Reshaping a minibinder against serine hydroxymethyltransferase

A phenylalanine sits among tyrosines and an isoleucine on a helical face of serine hydroxymethyltransferase from Carnobacterium, the target of this 64-residue minibinder. Every structure here, and every effect on binding, comes from computation rather than measurement.

Target sequence: MIIRERENDFVMIEQKNHAQFAGDVIAQWKTTLFQGEELRKSVDYAIRMHDYGWEYLDKSPFWNDKKQVPYSLFDFPKAPKIIFYTYGIDEVEKIDAYAALLCSRHYIQFFLKDSSKESQLFLKQEEERKNRIIAALDHFDKRIFDFHYALLALGDTLSVYACVNEPGATKETIHPFFKKGLSLSEKLGLNETNMQPSWIDEETIALDIFPFEGSINSRMIQKVVSKATIMEKGLLDSYNEAEYEEVQISVKSSM

Starting binder sequence: MTWRQRRRALIRRIVRVWQRIYGNGQRHPSDEDREDAEELSREALEFLEEVRKKRLTGKDDDDD

Predicted starting complex, target first:
């Protein structure tokens, strides 16, 4: 769950819905800039499904007693995440093995600098998955794979920007993680190292680097859950009673 | 029961135990609650190692 805290409520966004927004954005990548076109459908599937492991957790939101807010993807304990991540990658692999490689690479990032037994088990498991899938492919091009992963990472980061910042947020009010914009992987081949997103109104994000075919019109599916209702009947009941809402989000070039 | 069915049952049990402990935010976790969560985490890791070993030997027979 992605959480945006406001004065009187929480905006709560399920990982699957953030991933659909990420997919809508990256689906507009300029065809002339897209490498490995025969895999474009697999990349699209990977981006939209990269958080499938969160499905069980997001349907049953949990209270973070230390922080006095709902658990978010940033706060959730690492050890339990491993079984849910393994589940999500396995379900993607049933449909598209190349997409599962991309999802696996995404989850591995959270464990690379962690020496715990849990992290080493997960890293070993995912190395074995990678070797199994690559051995079953007719051919595997690491340079093209690294480009596809960089697309997933960018889409994920742009979607998180849209989730954690209030629509219309100014540079004084944006989440600290985005104060210096977004890092661009050199694997994207854009000759730029940074992208500056900004909310130019309550519906539109402008980008100063725009490698897309044209303006992107998407939506974010979310719930708004009152702090007062949570105090009265608890988080889970308040979440279940809240209605899903649809927020229109356009992504445009600033130039 | 296939290992995929066993995993879904374990996932649902983890969610259920955690909802009991953390679900409504009107209750503080006890020492017993933390012990239950730790035990469940150990069981989850043991299960993952079991499945990993089966996959290495080619004995992964989950066909859900």
């Amino acid at each position: 769950m992605i959480i945006r805290e406001r004065e009187n409520d929480f905006v709560m966004i399920e990982q699957k819905n953030h991933a659909q927004f990420a997919g809508d954005v990256i689906a507009q990548w300029k065809t002339t800039l897209f490498q490995g076109e025969e895999l474009r459908k697999s990349v699209d599937y990977a981006i939209r499904m990269h958080d499938y492991g969160w499905e069980y957790l997001d349907k049953s939101p949990f209270w973070n007693d230390k922080k006095q807010v709902p658990y978010s993807l940033f706060d959730f304990p690492k050890a339990p995440k491993i079984i849910f991540y393994t589940y999500g990658i396995d379900e993607v692999e049933k449909i598209d093995a190349y997409a599962a490689l991309l999802c696996s690479r995404h989850y591995i990032q959270f464990f690379l600098k962690d020496s715990s037994k849990e992290s080493q088990l997960f890293l070993k498991q995912e190395e074995e998955r990678k070797n199994r899938i690559i051995a079953a492919l007719d051919h595997f091009d690491k340079r093209i794979f690294d480009f596809h992963y960089a697309l997933l990472a960018l889409g994920d980061t742009l979607s998180v920007y849209a989730c954690v910042n209030e629509p219309g947020a100014t540079k004084e009010t944006i989440h600290p993680f985005f104060k210096k914009g977004l890092s661009l992987s050199e694997k994207l081949g854009l000759n730029e190292t940074n992208m500056q997103p900004s909310w130019i109104d309550e519906e539109t994000i402008a980008l100063d680097i725009f490698p897309f075919e044209g303006s992107i019109n998407s939506r974010m599916i979310q719930k708004v859950v009152s702090k007062a209702t949570i105090m009265e009947k608890g988080l889970l009941d308040s979440y279940n009673e809240a209605e899903y809402e649809e927020v229109q989000i356009s992504v445009k070039s600033s130039m | 029961m296939t290992w995929r069915q066993r995993r879904r049952a374990l996932i649902r049990r983890i969610v259920r135990v955690w909802q009991r402990i953390y679900g409504n935010g009107q209750r503080h976790p006890s020492d017993e609650d933390r012990e239950d969560a730790e035990e469940l985490s150990r069981e989850a890791l043991e299960f993952l190692e079991e499945v990993r070993k089966k996959r290495l030997t080619g004995k992964d027979d989950d066909d859900d």

That phenylalanine is target F84. The binder's first helix lies across it and continues to target F62 and F76. The following loop meets target D65 and the stretch from M231 to L235, and the second helix returns past target I83 and L121. Each step makes one or more swaps in the incumbent, the best binder so far, and is judged against it.

Step 1 is L48K, at a second-helix leucine that rests against target I82, I83 and T86. The swap is predicted to weaken binding greatly, so L48 stays. The model finds no reliable placement for this variant, probably because a charged lysine is costly to bury against two isoleucines.

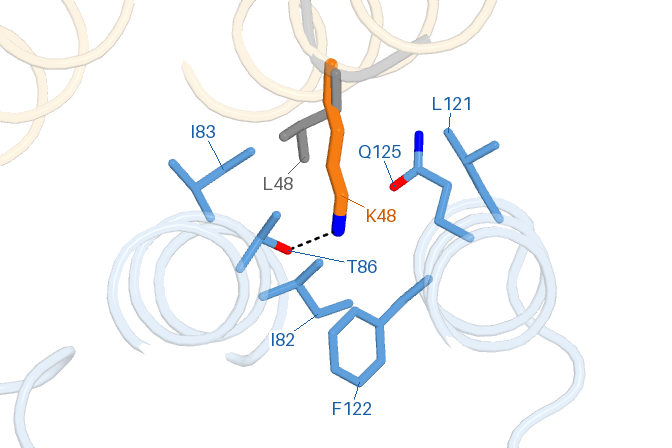
L48K beside target I82, I83, T86 and L121, with the old side chain gray, the new one orange and target residues blue. Here and below, any dashes link polar atoms that lie close in one sampled model; the discussion ignores those that don't recur across predictions.

Step 2 tries W18I in the first helix, where the tryptophan touches target F62, F76, P77 and P80. The result is a far poorer predicted binder and is dropped. No dependable complex emerges. A short, branched isoleucine presumably cannot replace the broad, flat surface that tryptophan offers to aromatic and proline rings.

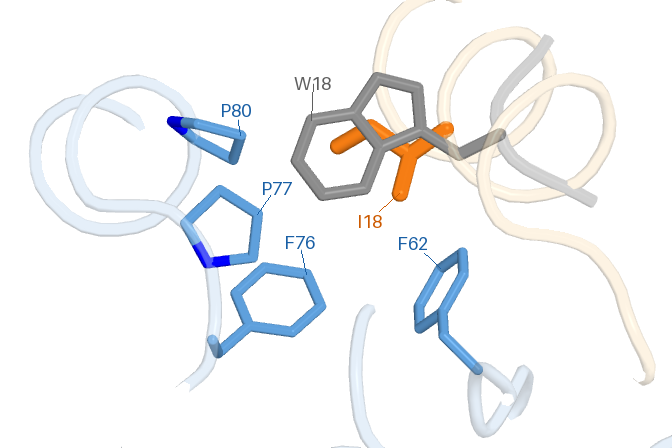
W18I among target F62, F76, P77 and P80.

Step 3, H28F, replaces a loop histidine that hydrogen bonds to target D65. This is expected to hurt, and H28 remains. The phenylalanine finds no lasting partner, and binder V15 loses touch with target F84. A nonpolar ring may be a poor neighbour for the aspartate, though the lost hydrogen bond need not be the cause.

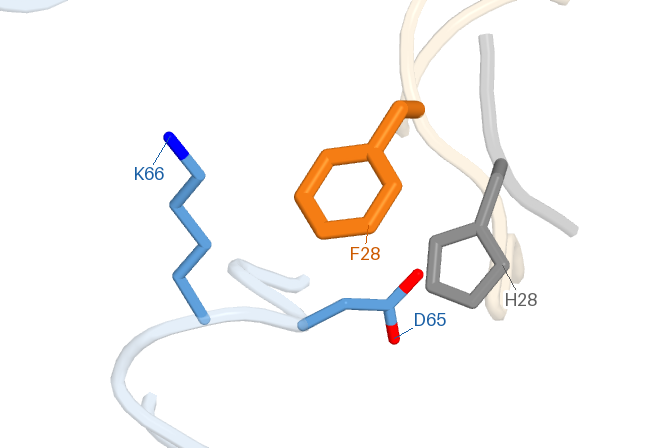
H28F near target D65 and K66.

Step 4 is R7K. This first-helix arginine lies along target I83 and Y87 and forms a salt bridge with D90. By the model, the variant is much less likely to bind, so R7 is retained. The binder can no longer be placed with confidence. Since both residues are positive, arginine's reach and flat, hydrogen-bonding tip seem to matter beyond its charge.

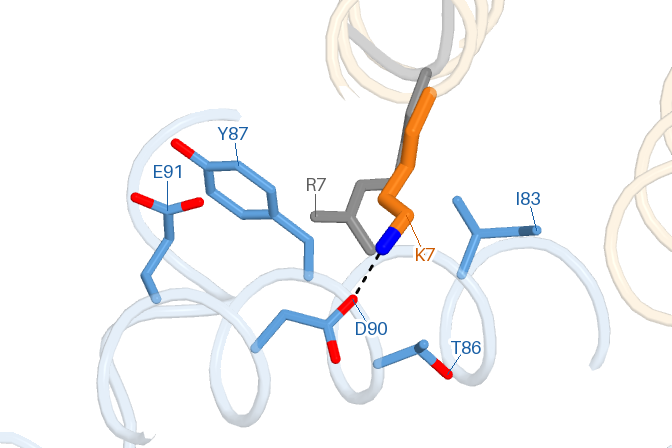
R7K beside target I83, Y87, D90 and E91.

Step 5 makes I11M, where the first helix meets target Y56, I83, F84 and Y87. The modelled interaction gets stronger, and this design becomes the incumbent. Methionine touches the same residues, while binder R12 gains contact with target Y56. A longer, more flexible nonpolar chain may settle more comfortably among the rings.

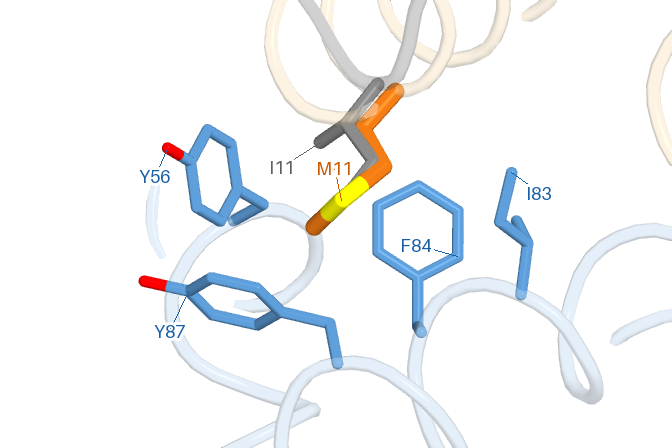
I11M among target Y56, I83, F84 and Y87.

Step 6 combines V15I+N24D+R52H. In the first helix, V15 touches target Y56 and F84. In the loop, N24 meets target G234 and the backbone of L235. In the second helix, R52 lies against target K124 and Q125 and pairs with E128. Together the swaps are expected to help, and all are carried forward.

I15 keeps the valine's partners, D24 bonds backbone to backbone with target L235, and H52 leans on target L121 and K124. Binder G23 also gains a backbone hydrogen bond to target L236. Fuller packing at position 15, or relief of repulsion from target K124, could explain the gain, but no swap is tested alone.

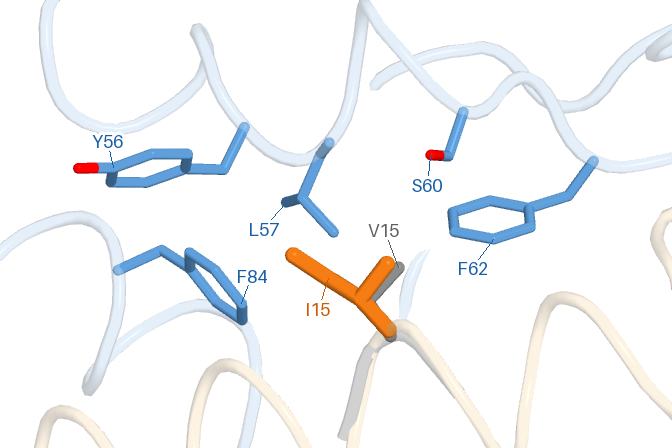
V15I beside target Y56, L57, F62 and F84.

Step 7, M11G, removes the side chain lodged among target Y56, I83, F84 and Y87. Predicted binding weakens sharply, and M11 stays. Glycine only grazes I83 and F84, and binder R7 and L48 lose some of their packing. The swap likely leaves a cavity, and glycine may also loosen the helix.

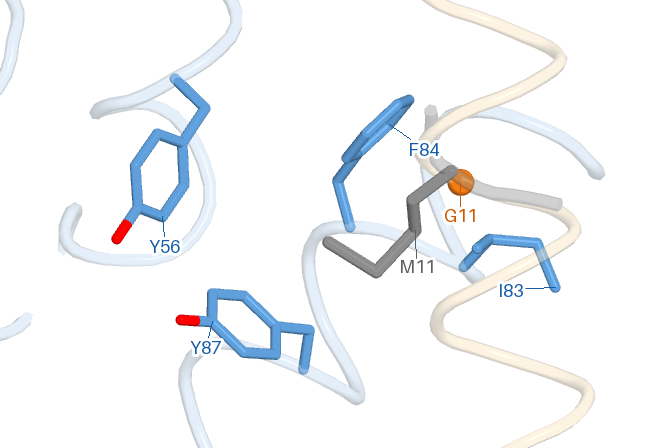
M11G among target Y56, I83, F84 and Y87.

Step 8 tries W18L, with the tryptophan now touching target F62, Y71, F76 and P77. The variant is a poorer predicted binder and is set aside. Leucine reaches F62 and F76 but misses Y71 and P77. As with isoleucine, being nonpolar appears insufficient in a pocket this wide.

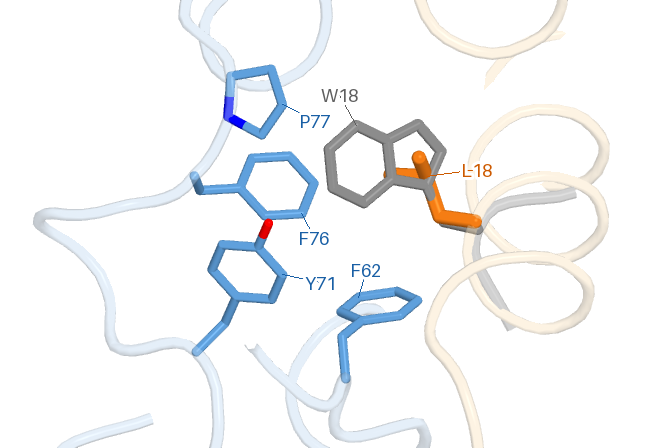
W18L among target F62, Y71, F76 and P77.

Step 9 is D24R+Q26G+S41L+K59I. D24 holds the backbone of target L235, and Q26 hydrogen bonds to that of M231, E232 and G234. S41, in the second helix, touches target P80, while K59 in the tail has no regular partner. The modelled interaction gets weaker, so none is kept.

R24 preserves the backbone bond, L41 covers target P77 and P80, and I59 stays free. G26 trades the glutamine's contacts for a bond from its backbone to target D65, which binder P29 and R34 now leave. This rearranged loop is a plausible cause, although the swaps cannot be separated.

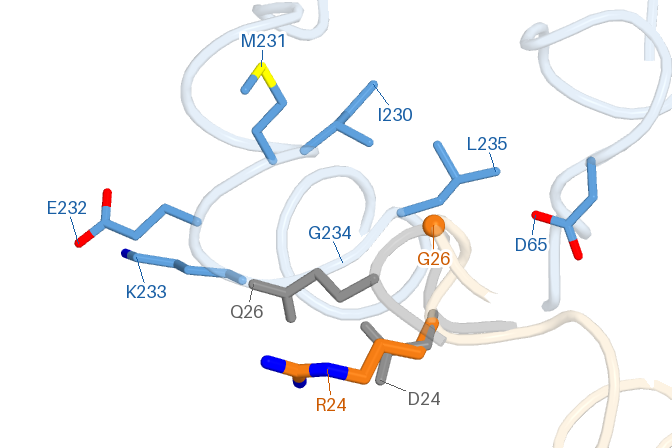
Q26G and D24R near target D65 and I230 through L235.

Step 10 brings R12A+Q26R+S41V+R55H. R12 has no steady partner in the incumbent, Q26 holds the target backbone around M231, S41 touches target P80, and R55 brushes target Q125 and E128. This set is predicted to strengthen binding and gives the new incumbent.

R26 lies along target M231 through G234, hydrogen bonding to the backbone of E232 and K233. V41 covers target P77 and P80, while A12 and H55 make little or no contact. Binder R8 and H28 gain hydrogen bonds to target Y87 and D65, respectively. Arginine may suit the exposed carbonyls at the end of a target helix, and valine the prolines, but the credit belongs to the group.

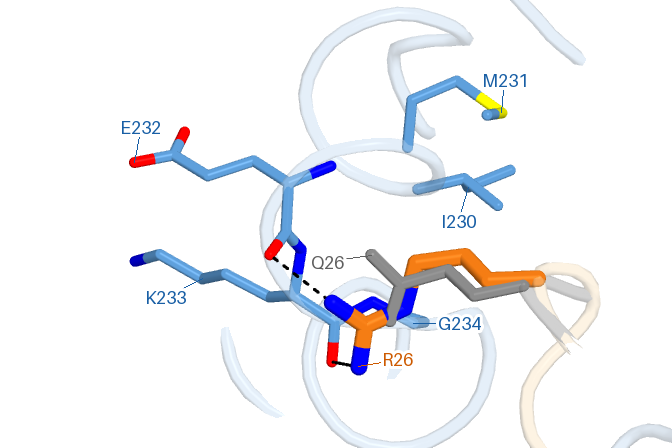
Q26R beside target I230 through G234.

Step 11 tests G25L+A44M+V51Y. Loop residue G25 skims target W63. In the second helix, A44 sits against target A79 and P80, and V51 just reaches Q125. The combination is expected to hurt badly and is discarded. There is no trustworthy complex to inspect. All three side chains grow, so crowding is possible, particularly at the closely packed alanine.

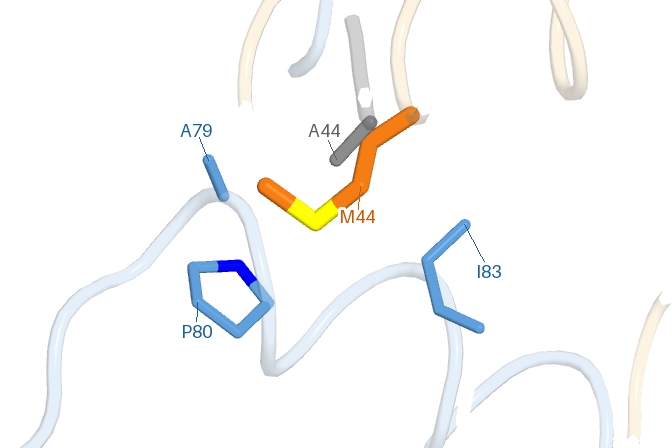
A44M beside target A79, P80 and I83.

Step 12 is L45E, at a second-helix leucine lying against target K117 and E118. Predicted binding is about the same, and the incumbent stands. The glutamate touches target A79 and sits near the like-charged E118, while binder E49 picks up target L121. This spot may be exposed enough for water to soften the repulsion.

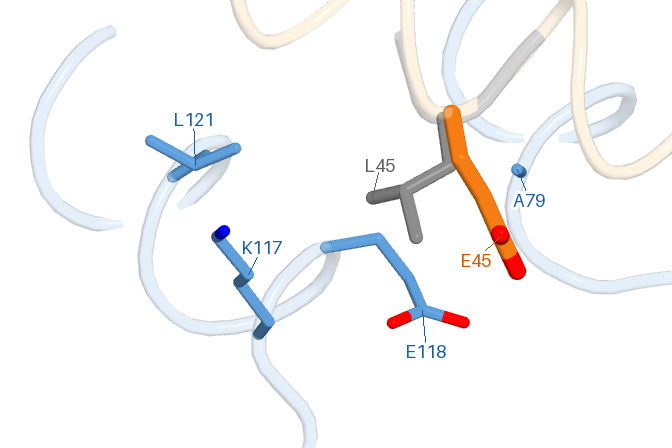
L45E near target A79, K117, E118 and L121.

Step 13 uses that swap again in H28P+L45E+H55R. H28 hydrogen bonds to target D65, L45 meets target K117 and E118, and H55 grazes target E128. The model sees little difference, and the swaps are not adopted. E45 behaves as before, R55 rests on target Q125, and P28 scarcely reaches D65. The histidine's hydrogen bond thus looks dispensable, at least in this combination.

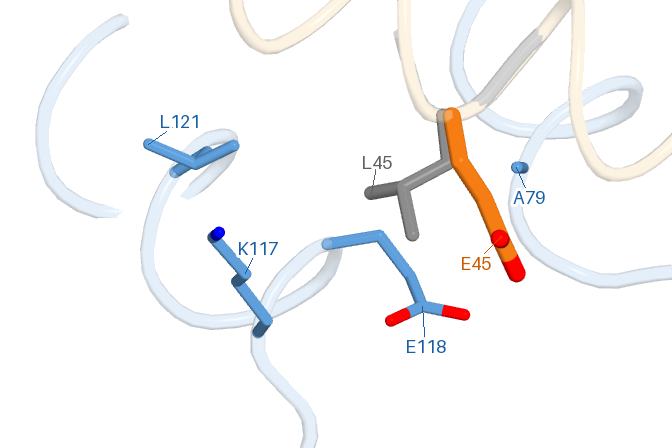
L45E, as part of H28P+L45E+H55R, near target A79, K117, E118 and L121.

Step 14, L45H, replaces the same leucine beside target K117 and E118. The variant is about as likely to bind, by the model, so L45 remains. Histidine keeps both neighbours, which suggests that this position accepts quite different chemistries.

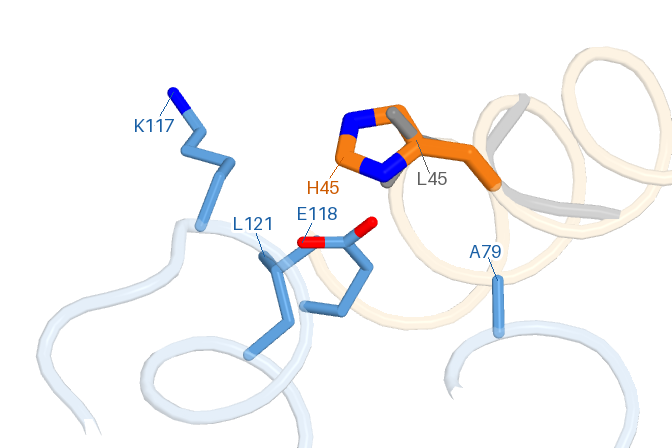
L45H near target A79, K117, E118 and L121.

Step 15 makes L10M+D24M+V51T. L10 in the first helix rests on target I83, D24 bonds to the backbone of target L235, and V51 lightly touches target Q125. The modelled interaction gets much weaker, and the incumbent holds.

M10 hardly reaches I83, and T51 remains peripheral. M24 lies against target W63, I230 and G234 but loses the bond to L235, and binder G23 and R26 lose bonds to the target backbone too. New nonpolar contact may have pulled the loop out of register, though the other swaps could contribute.

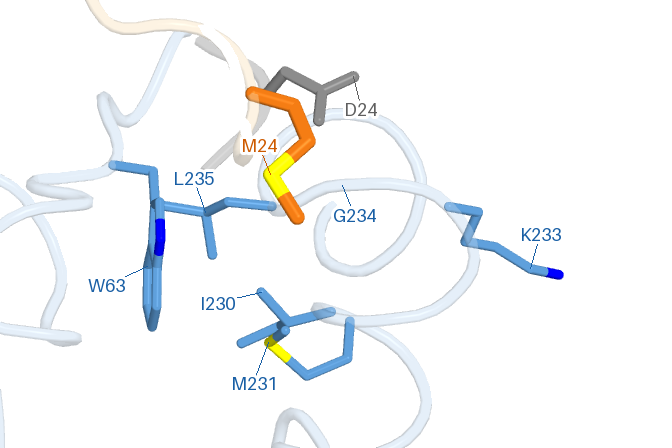
D24M near target W63, I230, G234 and L235.

Step 16 is I15L+Q19E+R26G+A44V. I15 touches target Y56 and F84, and Q19, also in the first helix, hydrogen bonds to the backbone of target S60 and P61. R26 follows target M231 through G234, and A44 meets target A79 and P80. This far poorer predicted binder is rejected.

The model cannot settle on a bound arrangement, so the cause is uncertain. Glutamate cannot donate hydrogen bonds as glutamine does, glycine has none of arginine's reach, and valine may crowd the alanine's space.

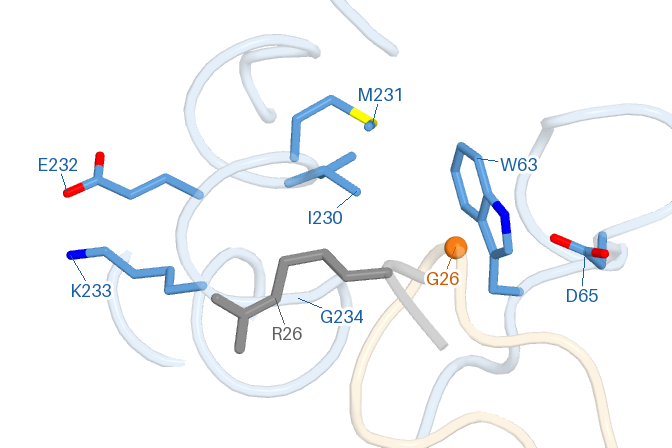
R26G near target W63, D65 and I230 through G234.

Step 17 tries I14V+V41L+E49R. I14 in the first helix touches target F76, P80 and F84, V41 covers target P77 and P80, and E49 forms a salt bridge with target K117. The swaps are predicted to weaken binding greatly and are left behind.

V14 retains only F84, L41 shifts to target A79 and P80, and R49 exchanges the salt bridge for contact with target L121. Binder A44 loses its packing, and W18 loses target Y71. The fit around the prolines seems disturbed, but no single swap can be blamed.

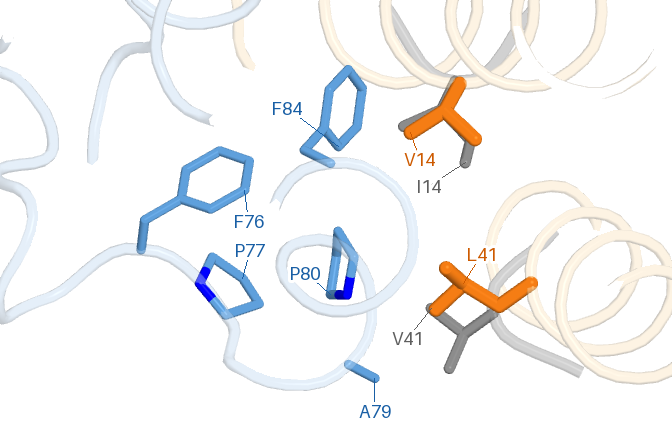
I14V and V41L beside target F76, P77, A79, P80 and F84.

Step 18, L56A, shortens a tail leucine that has no persistent target contact. It is expected neither to help nor to hurt, and L56 stays. Alanine is likewise unengaged, and binder T57 loses contact with target Q125 at no apparent cost.

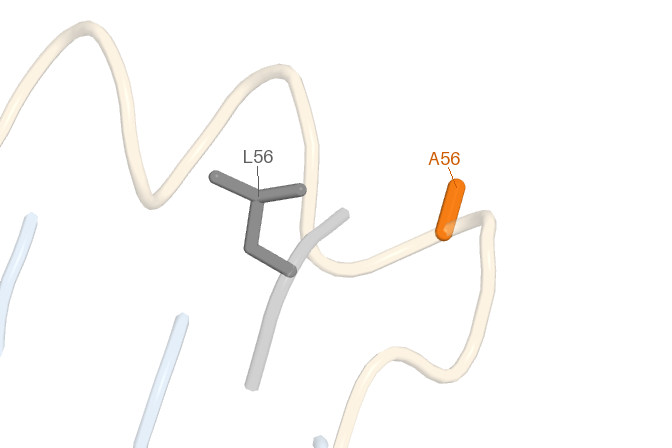
L56A, with the old binder laid onto the new pose and no target residue near enough to draw.

The best design overall is the incumbent from step 10, a far better predicted binder than the start, with a confidently modelled interface. It carries I11M+R12A+V15I+N24D+Q26R+S41V+R52H+R55H.

Final binder sequence: MTWRQRRRALMARIIRVWQRIYGDGRRHPSDEDREDAEELVREALEFLEEVHKKHLTGKDDDDD

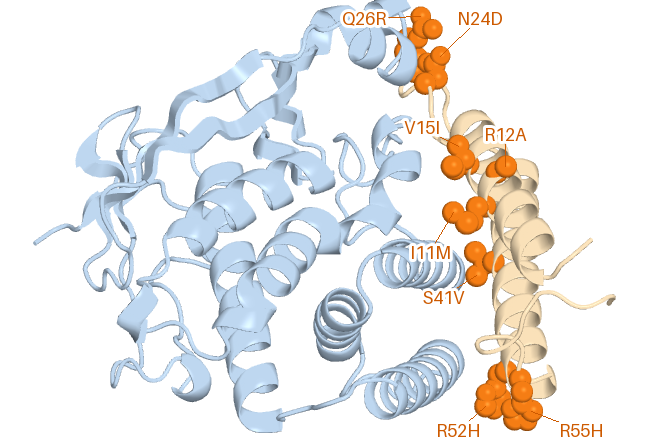
The whole final complex, with the target pale blue, the binder pale orange and side chains that differ from the start as orange spheres.

The predictions favor a first helix that fills the target's aromatic surface. Binder position 11 does best with methionine against target I83, F84 and Y87, the only gain traced to a single swap. Position 18 prefers tryptophan among target F62, Y71, F76 and P77, and position 7 prefers arginine beside target D90. The best design also has isoleucines at 14 and 15 around target F84. On the second helix, leucine is favored at 48, and the combined swaps suggest keeping valine at 41 and alanine at 44 against target P80.

Around the loop, the predictions appear to favor hydrogen bonds to the target backbone, made by binder Q19 and R26 and the main chain of G23 and D24, though this evidence also comes from grouped swaps. Binder positions 45 and 56 tolerate the changes tried. The things to avoid are a buried charge at 48, glycine at 11, smaller aliphatic residues at 18, lysine at 7, phenylalanine at 28 and, more tentatively, glycine at 26 or extra bulk at 41 and 44.